Side-chain chemistry at an antibody interface with PemK

The site considered here, on the growth inhibitor PemK from Sphingomonas, poses a problem of mixed chemistry. Arginines and acidic residues share the surface with histidines and with loops containing alanine and proline. A binder must accommodate charges of both signs, cover nonpolar surface, and compensate for the water it strips from polar groups.

Target sequence: MTDFRPGALARVPFPYVDKNRLSHRPAVVVAVVPDGPEGPLLWVLMVTSAENPRWPGDIDVIDNHAAVGLPAPSLIRTAKIATVAARDAEWRGDIGPDLWAAVCERLGRHAQAWQSA

Starting antibody Fv: VH: EVQLQESGPSLVKPSQTLSLTCSVTGDAKTIKYLSWIRKFPGNKLEYMGYIGKDGSTYYHPSLKSRISITRDTSKNQHYLQLSSVTTEDTATYYCANLRLSYWGEGTLVTVSA VL: DIVLTQSPATLSVTPGDSVSLSCRASQSIDDDLHWYQQKSHESPRLLIKYDFELESGIPSRFSGSGSGTDFTLSINSVETEDFGMYFCQQSYTLPFTFGGGTKLEIK

The two are predicted to dock like this:
């Protein structure tokens, strides 16, 4: 049983192409929500290829992608959040304090927009 | 549409440096990362490494002491240098993007005395 | 490095036959497995990405399946333009690695 913490890198199932087939995608855990109906839930940010066009708020993982468990240069897409079950996630690494600080700063910007509305 | 084209000498002597150029034409902004791959006689493919537009690189560990991948952003050109070559470096060399969905035409390089 | 083992090495078929090509990984690579076609004197062409996602412009007779360590490329009703080499490739970890290839040839 893997206990996830904010800042963990995981691979998680997402429903994308086939109604009966889920693709697995890298994602960064930003919150662990205990006591969900079928165990803990994770709030995660999508991770995508650095080849993709950037979205506002994307964080580059270029020089140390392997050390954090990513196979290629990547973007942490802070605007693309999802909820997944912790039991369905596989731990791959930790993004480390510098990237975690950047994630927190970006998420703070998103929260400000909600407060100012 | 983007096009990739390898160029350089087809024959290199042992112990010398193999130098190749990948020219990117068309929609060059599509290529944010440029990879080099080679195909040996006998159909064995080897991923050699990449360079990004930000200058970041990755090199295959077995090649790390001999390989250099560089770029000239003003010319949309990327360069492969492989030093101290032997006959075992004879291969067709390709450039491609990071996801390997766009490939150049390939260029055969023979290492022979 | 992750080793990808393709079988068979050669597959001889008649146009219209349906075939399956195997790729086995030395460890689980989730669905980070891609398939390429390479015809004589041509560059590799991406057919299928992430195990089952058909690349744009590739005919629907091509499909991928499997997960973890066992992957299959299927071609329903082989056409004459399908003959050539087929390679699998993993993007689970660097260095990316390729299988040894399966040659699809006319019987």
């Amino acid at each position: 049983m893997t206990d996830f913490r904010p800042g963990a890198l995981a691979r998680v199932p997402f429903p994308y192409v086939d109604k009966n087939r889920l693709s697995h995608r890298p994602a960064v855990v930003v919150a662990v929500v205990p006591d969900g109906p079928e165990g803990p839930l994770l709030w995660v940010l999508m991770v995508t290829s650095a080849e993709n066009p950037r979205w506002p708020g994307d964080i580059d993982v270029i020089d140390n992608h392997a050390a954090v468990g990513l196979p290629a240069p990547s973007l942490i897409r802070t605007a693309k959040i999802a909820t997944v079950a912790a039991r369905d996630a596989e731990w791959r690494g930790d993004i480390g304090p510098d990237l975690w600080a950047a994630v927190c700063e970006r998420l703070g910007r998103h929260a400000q927009a909600w407060q100012s509305a | 549409e983007v096009q990739l084209q390898e160029s350089g000498p087809s024959l290199v002597k042992p112990s010398q440096t193999l130098s190749l150029t990948c020219s990117v034409t068309g929609d060059a902004k599509t290529i944010k990362y440029l990879s080099w791959i080679r195909k040996f006689p006998g159909n064995k493919l080897e991923y050699m490494g990449y360079i990004g537009k930000d200058g970041s690189t990755y090199y295959h560990p077995s090649l790390k002491s001999r390989i250099s991948i560089t770029r000239d952003t003003s010319k949309n050109q990327h360069y492969l240098q492989l030093s101290s070559v032997t006959t075992e470096d004879t291969a067709t060399y390709y450039c491609a993007n990071l996801r390997l969905s766009y490939w150049g035409e390939g260029t055969l390089v023979t290492v022979s005395a | 490095d992750i080793v990808l083992t393709q079988s068979p090495a050669t597959l001889s078929v008649t146009p219209g036959d349906s075939v399956s090509l195997s790729c086995r990984a030395s460890q689980s690579i989730d669905d980070d497995l891609h398939w390429y076609q390479q015809k004589s004197h041509e560059s590799p062409r991406l057919l299928i990405k992430y195990d089952f996602e058909l690349e744009s412009g590739i005919p629907s007779r091509f499909s991928g399946s499997g997960s973890g360590t066992d992957f299959t490329l299927s071609i329903n009703s082989v056409e004459t333009e399908d003959f050539g080499m087929y390679f699998c490739q993993q993007s689970y970890t660097l260095p990316f690695t390729f299988g040894g290839g399966t040659k699809l040839e006319i019987k």

All structures and changes in binding described here are computed predictions, not measurements. Numbering is sequential along each chain rather than by an antibody scheme. Binder residues are marked VH or VL, and unmarked residues belong to PemK. Each variant is made from, and compared with, the best design so far, called the reference.

1. The first variant combines VL D30M and VL E53Q. In CDR-L1, VL D30 forms salt bridges with R11 and R92 but lies near the like-charged E90; in CDR-L2, VL E53 only grazes S23. The pair is a predicted improvement on the starting design and becomes the reference. Methionine packs against R11 and H24, glutamine brushes S23 and R25, and the VL G64 backbone gains a hydrogen bond to R21. Nonpolar contact without repulsion from E90 may outweigh the lost salt bridges, although neither mutation is tested alone.

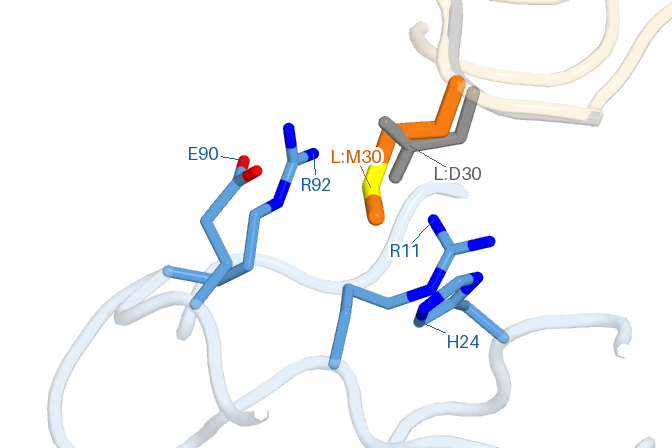
VL D30M beside R11, H24, E90 and R92, with the old side chain gray, the new one orange and target residues blue. Dashes in these pictures mark polar contacts in a single prediction; the text goes by what most predictions agree on, which may be fewer bonds.

2. VH K32H, VL F52Q and VL L94W are made together. The lysine lies against E51 and hydrogen-bonds to the N52 backbone, the phenylalanine covers R21 and L22, and the leucine rests on P71. The prediction is far worse. No reliable complex emerges, so the loss cannot be traced to any one of these contacts.

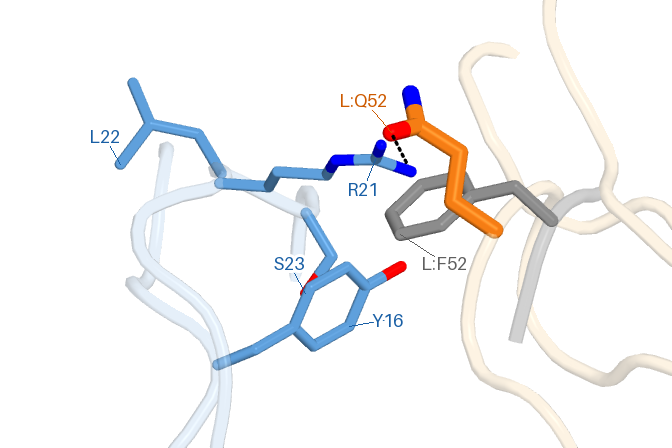
VL F52Q with target residues Y16, R21, L22 and S23.

3. VH K29I changes a CDR-H1 residue with no stable target contact, and VL F96R a CDR-L3 residue that skims P71 and A72. With both, the binder likely ranks below the reference. Neither new side chain engages PemK, and VH R99 loses its packing and backbone hydrogen bond with E51, despite new hydrogen bonds elsewhere. A charge at VL 96 may unsettle the neighbouring CDR-H3.

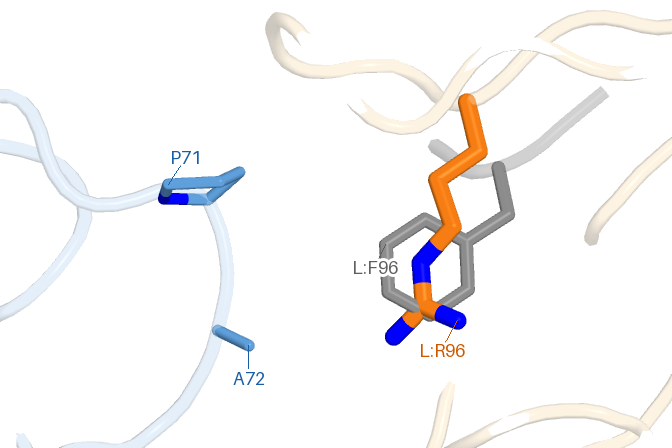
VL F96R with target residues P71 and A72.

4. VH S56T is paired with VL Y50L. The CDR-H2 serine lightly touches I62 and D63, while the CDR-L2 tyrosine lies against R25. Predicted binding worsens. Threonine packs against I62 and hydrogen-bonds to D63, but leucine makes no lasting contact. Losing the aromatic ring beside an arginine may cost more than the threonine recovers.

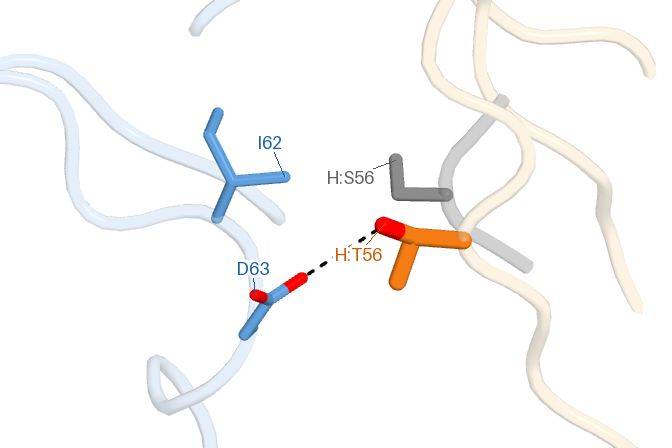
VH S56T with target residues I62 and D63.

5. VH S56R and VL Y50G alter the same two positions, now alongside VH R99D. In CDR-H3, VH R99 holds E51 through a salt bridge, packing and a backbone hydrogen bond, and also hydrogen-bonds to N52. The computed result is a large regression, with no dependable binding geometry. An aspartate facing E51 would plausibly be repelled, though the other mutations may contribute.

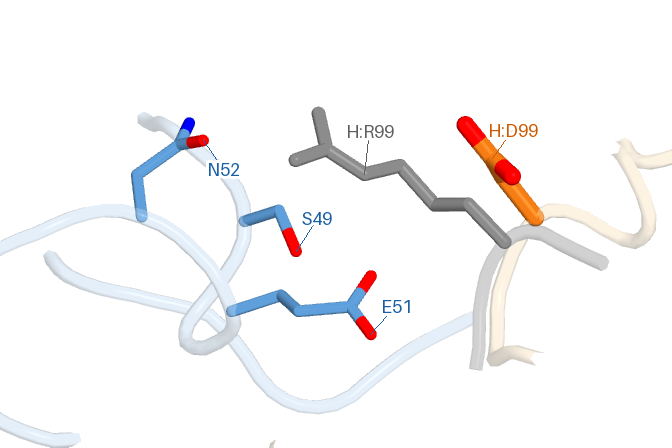
VH R99D with target residues S49, E51 and N52.

6. VH L98Y replaces a CDR-H3 leucine that packs against E51 and P73 and hydrogen-bonds to E51 through its backbone. This single mutation is predicted to be far worse. The binder can no longer be placed with confidence, which suggests that the space is unsuited to a large, rigid ring with a polar tip.

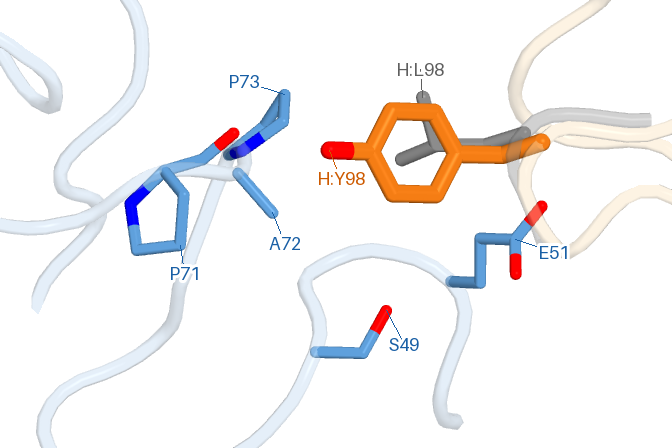
VH L98Y with target residues S49, E51, P71, A72 and P73.

7. VL F96V shrinks the side chain that skims P71 and A72. With it, the binder likely ranks alongside the reference, which is retained. Valine makes no stable contact, and R21 exchanges its hydrogen bond with VL G64 for a salt bridge with VL D51. The ring's marginal contact appears to contribute little in this background.

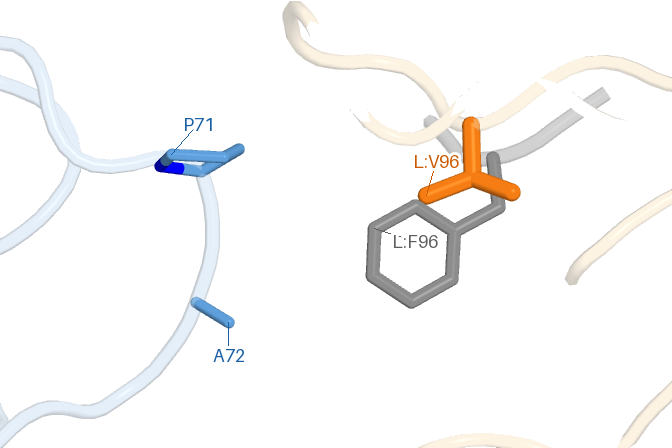
VL F96V with target residues P71 and A72.

8. VH R99S shortens the residue that forms a salt bridge with E51 and a hydrogen bond with N52. Predicted binding improves, and this variant becomes the reference. Serine gives up both interactions but keeps the backbone hydrogen bond to E51 and adds one from its hydroxyl. A short neutral donor may satisfy the carboxylate at less cost than a flexible arginine, which must be ordered and partly desolvated.

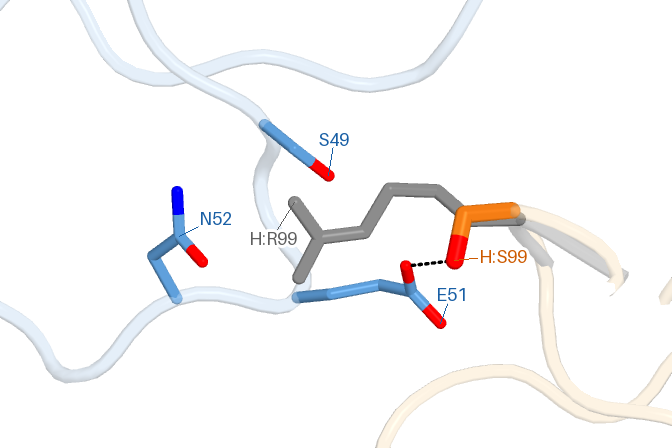
VH R99S with target residues S49, E51 and N52.

9. VH L98M puts an unbranched side chain in place of the leucine lying against E51 and P73. The prediction is worse. Methionine keeps the same packing partners and backbone hydrogen bond, so the contacts do not explain the loss; its greater flexibility is one possible cost.

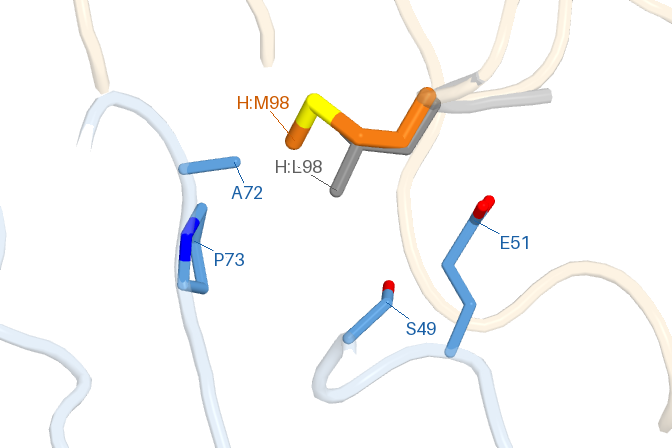
VH L98M with target residues S49, E51, A72 and P73.

10. This variant carries VL D31E, VL Y50K and VL F52Y. The aspartate pairs with R11 and hydrogen-bonds to the H24 backbone, the tyrosine now has no stable contact, and the phenylalanine covers R21 and L22. The binder likely ranks below the reference. Glutamate still bonds to H24 but loses the R11 salt bridge, lysine brings positive charge near R11 and R25, and the new tyrosine retains only R21. A poorer charge match with this basic patch is a reasonable explanation.

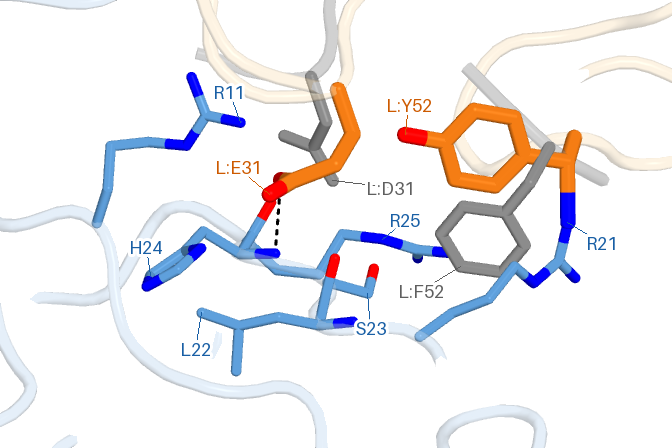
VL D31E and VL F52Y with target residues R11 and R21 through R25.

11. VL D31L, VL D51G and VL Y92G span the light-chain CDRs. VL D31 engages R11 and H24, VL D51 has no persistent partner, and VL Y92 both packs against and hydrogen-bonds to R92. Predicted binding worsens sharply, and the arrangement of the complex becomes uncertain. Removing partners of two target arginines at once is a likely cause.

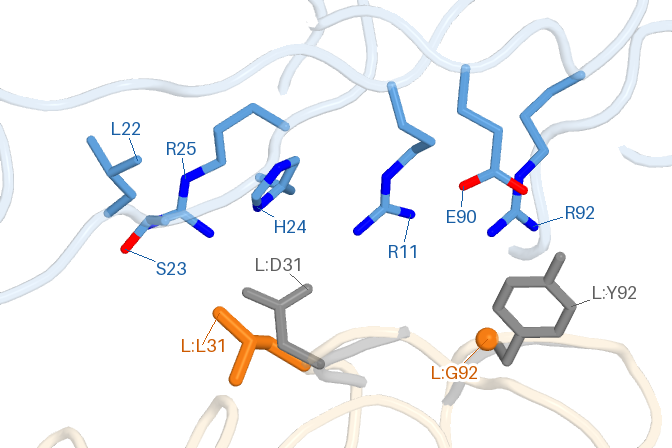
VL D31L and VL Y92G with target residues including R11, H24, E90 and R92.

12. VH S56V replaces the serine at the edge of I62 and D63, and VL Y50E a tyrosine without stable target contact. Together they give a large predicted regression and no trustworthy model of the complex. The sparse contacts of the original residues do not account for so large an effect.

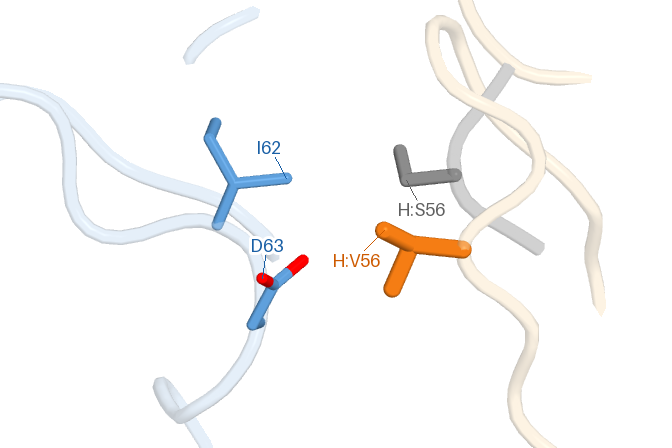
VH S56V with target residues I62 and D63.

13. VH Y33W, VH Y50F and VL F96M surround the target's proline-containing loop. VH Y33 rests on A50 and P73, VH Y50 touches P73 and hydrogen-bonds to H65, and VL F96 skims P71 and A72. The variant is predicted to be worse. Tryptophan extends its contacts to E51 and I62 and methionine grazes P71, but the H65 bond disappears and VH D54 now lies near the like-charged D63. These polar penalties may outweigh the added packing.

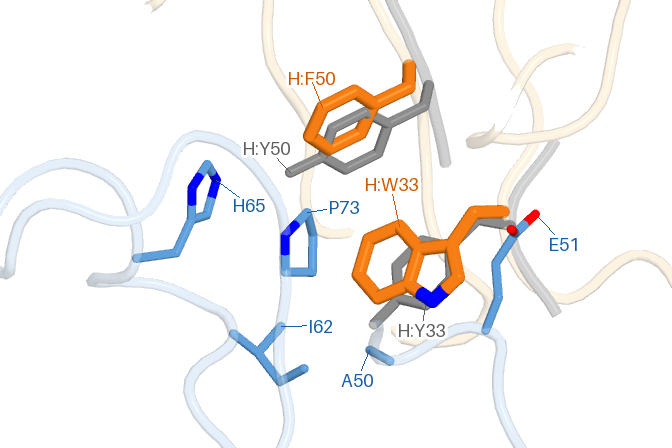
VH Y33W and VH Y50F with target residues A50, E51, I62, H65 and P73.

14. VH L98M returns, accompanied by VL L94P in CDR-L3. The VH leucine contacts E51 and P73, and the VL leucine contacts P71. The binder likely ranks level with the reference, so neither mutation is kept here. Methionine additionally reaches A72, proline maintains the P71 contact, and VL F96 settles against P71. Since VH L98M alone is unfavorable, the proline appears to compensate, perhaps by stiffening its loop.

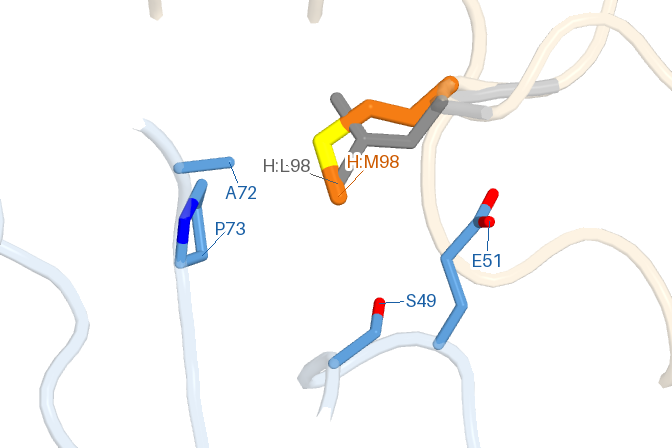
VH L98M with target residues S49, E51, A72 and P73.

15. VH Y33F and VH D54G are combined with VL L94P. The tyrosine lies on A50 and P73, the CDR-H2 aspartate just reaches I62, and the leucine meets P71. Predicted binding improves, and all three mutations enter the reference. Phenylalanine and proline preserve the earlier packing, while glycine makes no stable contact. VH N97 gains a hydrogen bond to E51, and VL F96 again closes on P71. A less polar ring, removal of an acid near D63 and a stiffer CDR-L3 could each help.

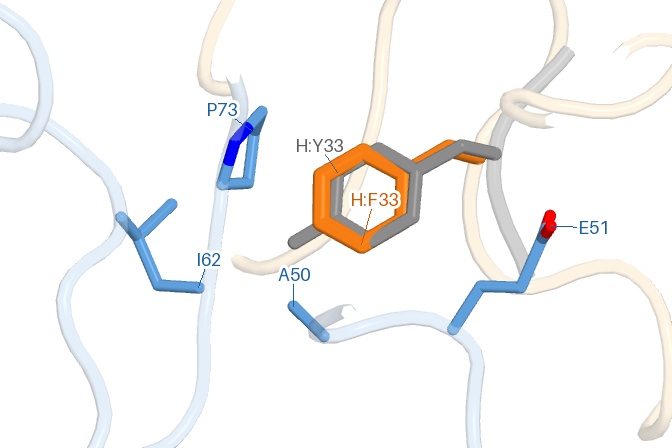
VH Y33F with target residues A50, E51, I62 and P73.

16. VH F33Y restores only the hydroxyl to the CDR-H1 ring that covers A50 and P73. It is a predicted regression from the reference, which isolates a benefit of phenylalanine in this background. The packing partners are unchanged, but the hydroxyl finds no hydrogen bond on the target and may be desolvated without compensation.

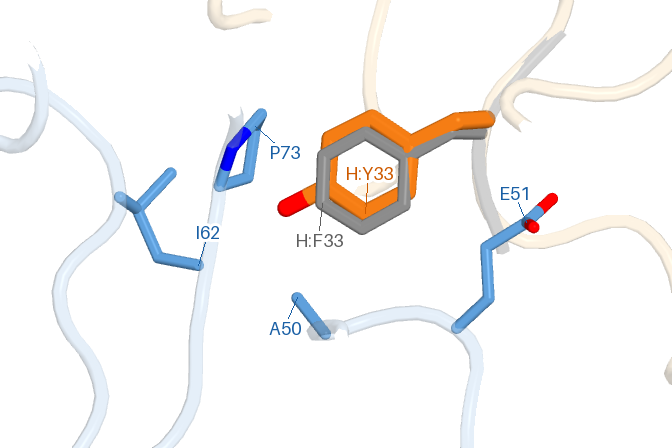
VH F33Y with target residues A50, E51, I62 and P73.

17. VH S56K joins VL D31E and VL F52L. The serine now hydrogen-bonds to D63, the aspartate engages R11, S23 and H24, and the phenylalanine spreads over Y16, R21, L22 and S23. The prediction is far worse. Lysine touches D63 without a hydrogen bond or salt bridge, glutamate again loses R11, and leucine makes no stable contact. Preserving charge or hydrophobicity seems insufficient when length and shape change, although the individual costs are unresolved.

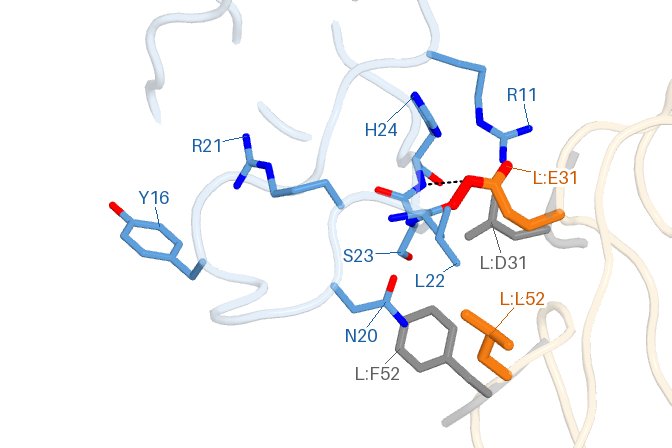
VL D31E and VL F52L with target residues R11, Y16 and N20 through H24.

18. VH F33Y is combined with VH N97I and VL Y92P. The phenylalanine covers A50 and P73, while the asparagine and tyrosine pack against and hydrogen-bond to E51 and R92, respectively. Predicted binding worsens greatly, leaving no reliable placement of the binder. Neither isoleucine nor proline can supply those side-chain hydrogen bonds, which probably compounds the cost of VH F33Y.

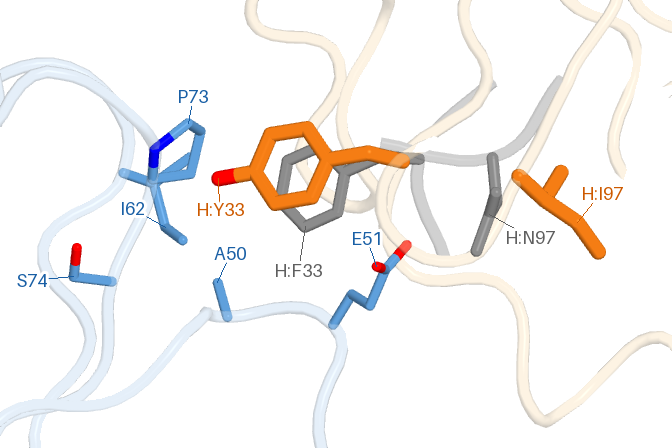
VH F33Y and VH N97I, overlaid on the reference pose, with target residues A50, E51, I62, P73 and S74.

The best design overall is variant 15, which carries VH Y33F, VH D54G, VH R99S, VL D30M, VL E53Q and VL L94P. It is predicted to bind far better than the starting design, and its interface is modelled with moderate confidence.

Final sequence: VH: EVQLQESGPSLVKPSQTLSLTCSVTGDAKTIKFLSWIRKFPGNKLEYMGYIGKGGSTYYHPSLKSRISITRDTSKNQHYLQLSSVTTEDTATYYCANLSLSYWGEGTLVTVSA VL: DIVLTQSPATLSVTPGDSVSLSCRASQSIMDDLHWYQQKSHESPRLLIKYDFQLESGIPSRFSGSGSGTDFTLSINSVETEDFGMYFCQQSYTPPFTFGGGTKLEIK

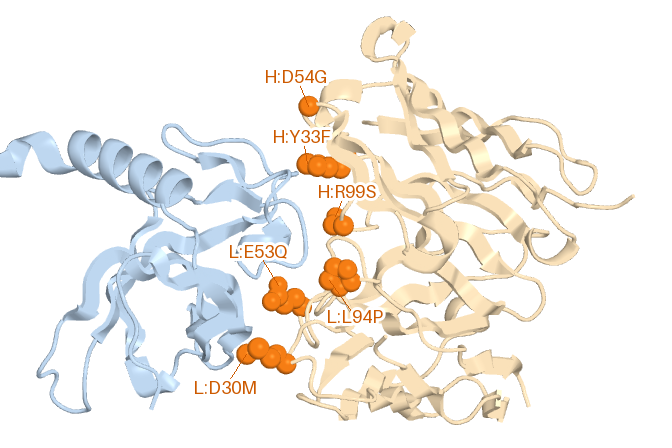
The final complex, with PemK pale blue, the binder pale orange and side chains that differ from the start as orange spheres.

The predictions favor a binder that surrounds E51 with compact, neutral hydrogen-bond donors: asparagine at VH 97 and serine at VH 99, supported by the CDR-H3 backbone. Beside them, P73 and its neighbours are best covered by leucine at VH 98 and phenylalanine at VH 33. The preferences at VH 33, 98 and 99 are the clearest, because single mutations support them. VL P94 and VL F96 cover P71, while the hydroxyls of VH Y50 and VH S56 reach H65 and D63.

On the basic part of the site, where the evidence comes from combined mutations, the favored arrangement has aspartates at VL 31 and 32 for R11, methionine at VL 30 near E90, phenylalanine at VL 52 across Y16 and R21 through S23, and tyrosine at VL 92 against R92. The predictions disfavor a bulky ring at VH 98, a longer acid at VL 31, and new charges facing target charges of the same sign. Every variant altering VH S56 or VL Y50 also ranks lower, although neither is changed alone. Overall, the computed preference is for side chains whose size and polarity fit their surroundings, even at the expense of a salt bridge.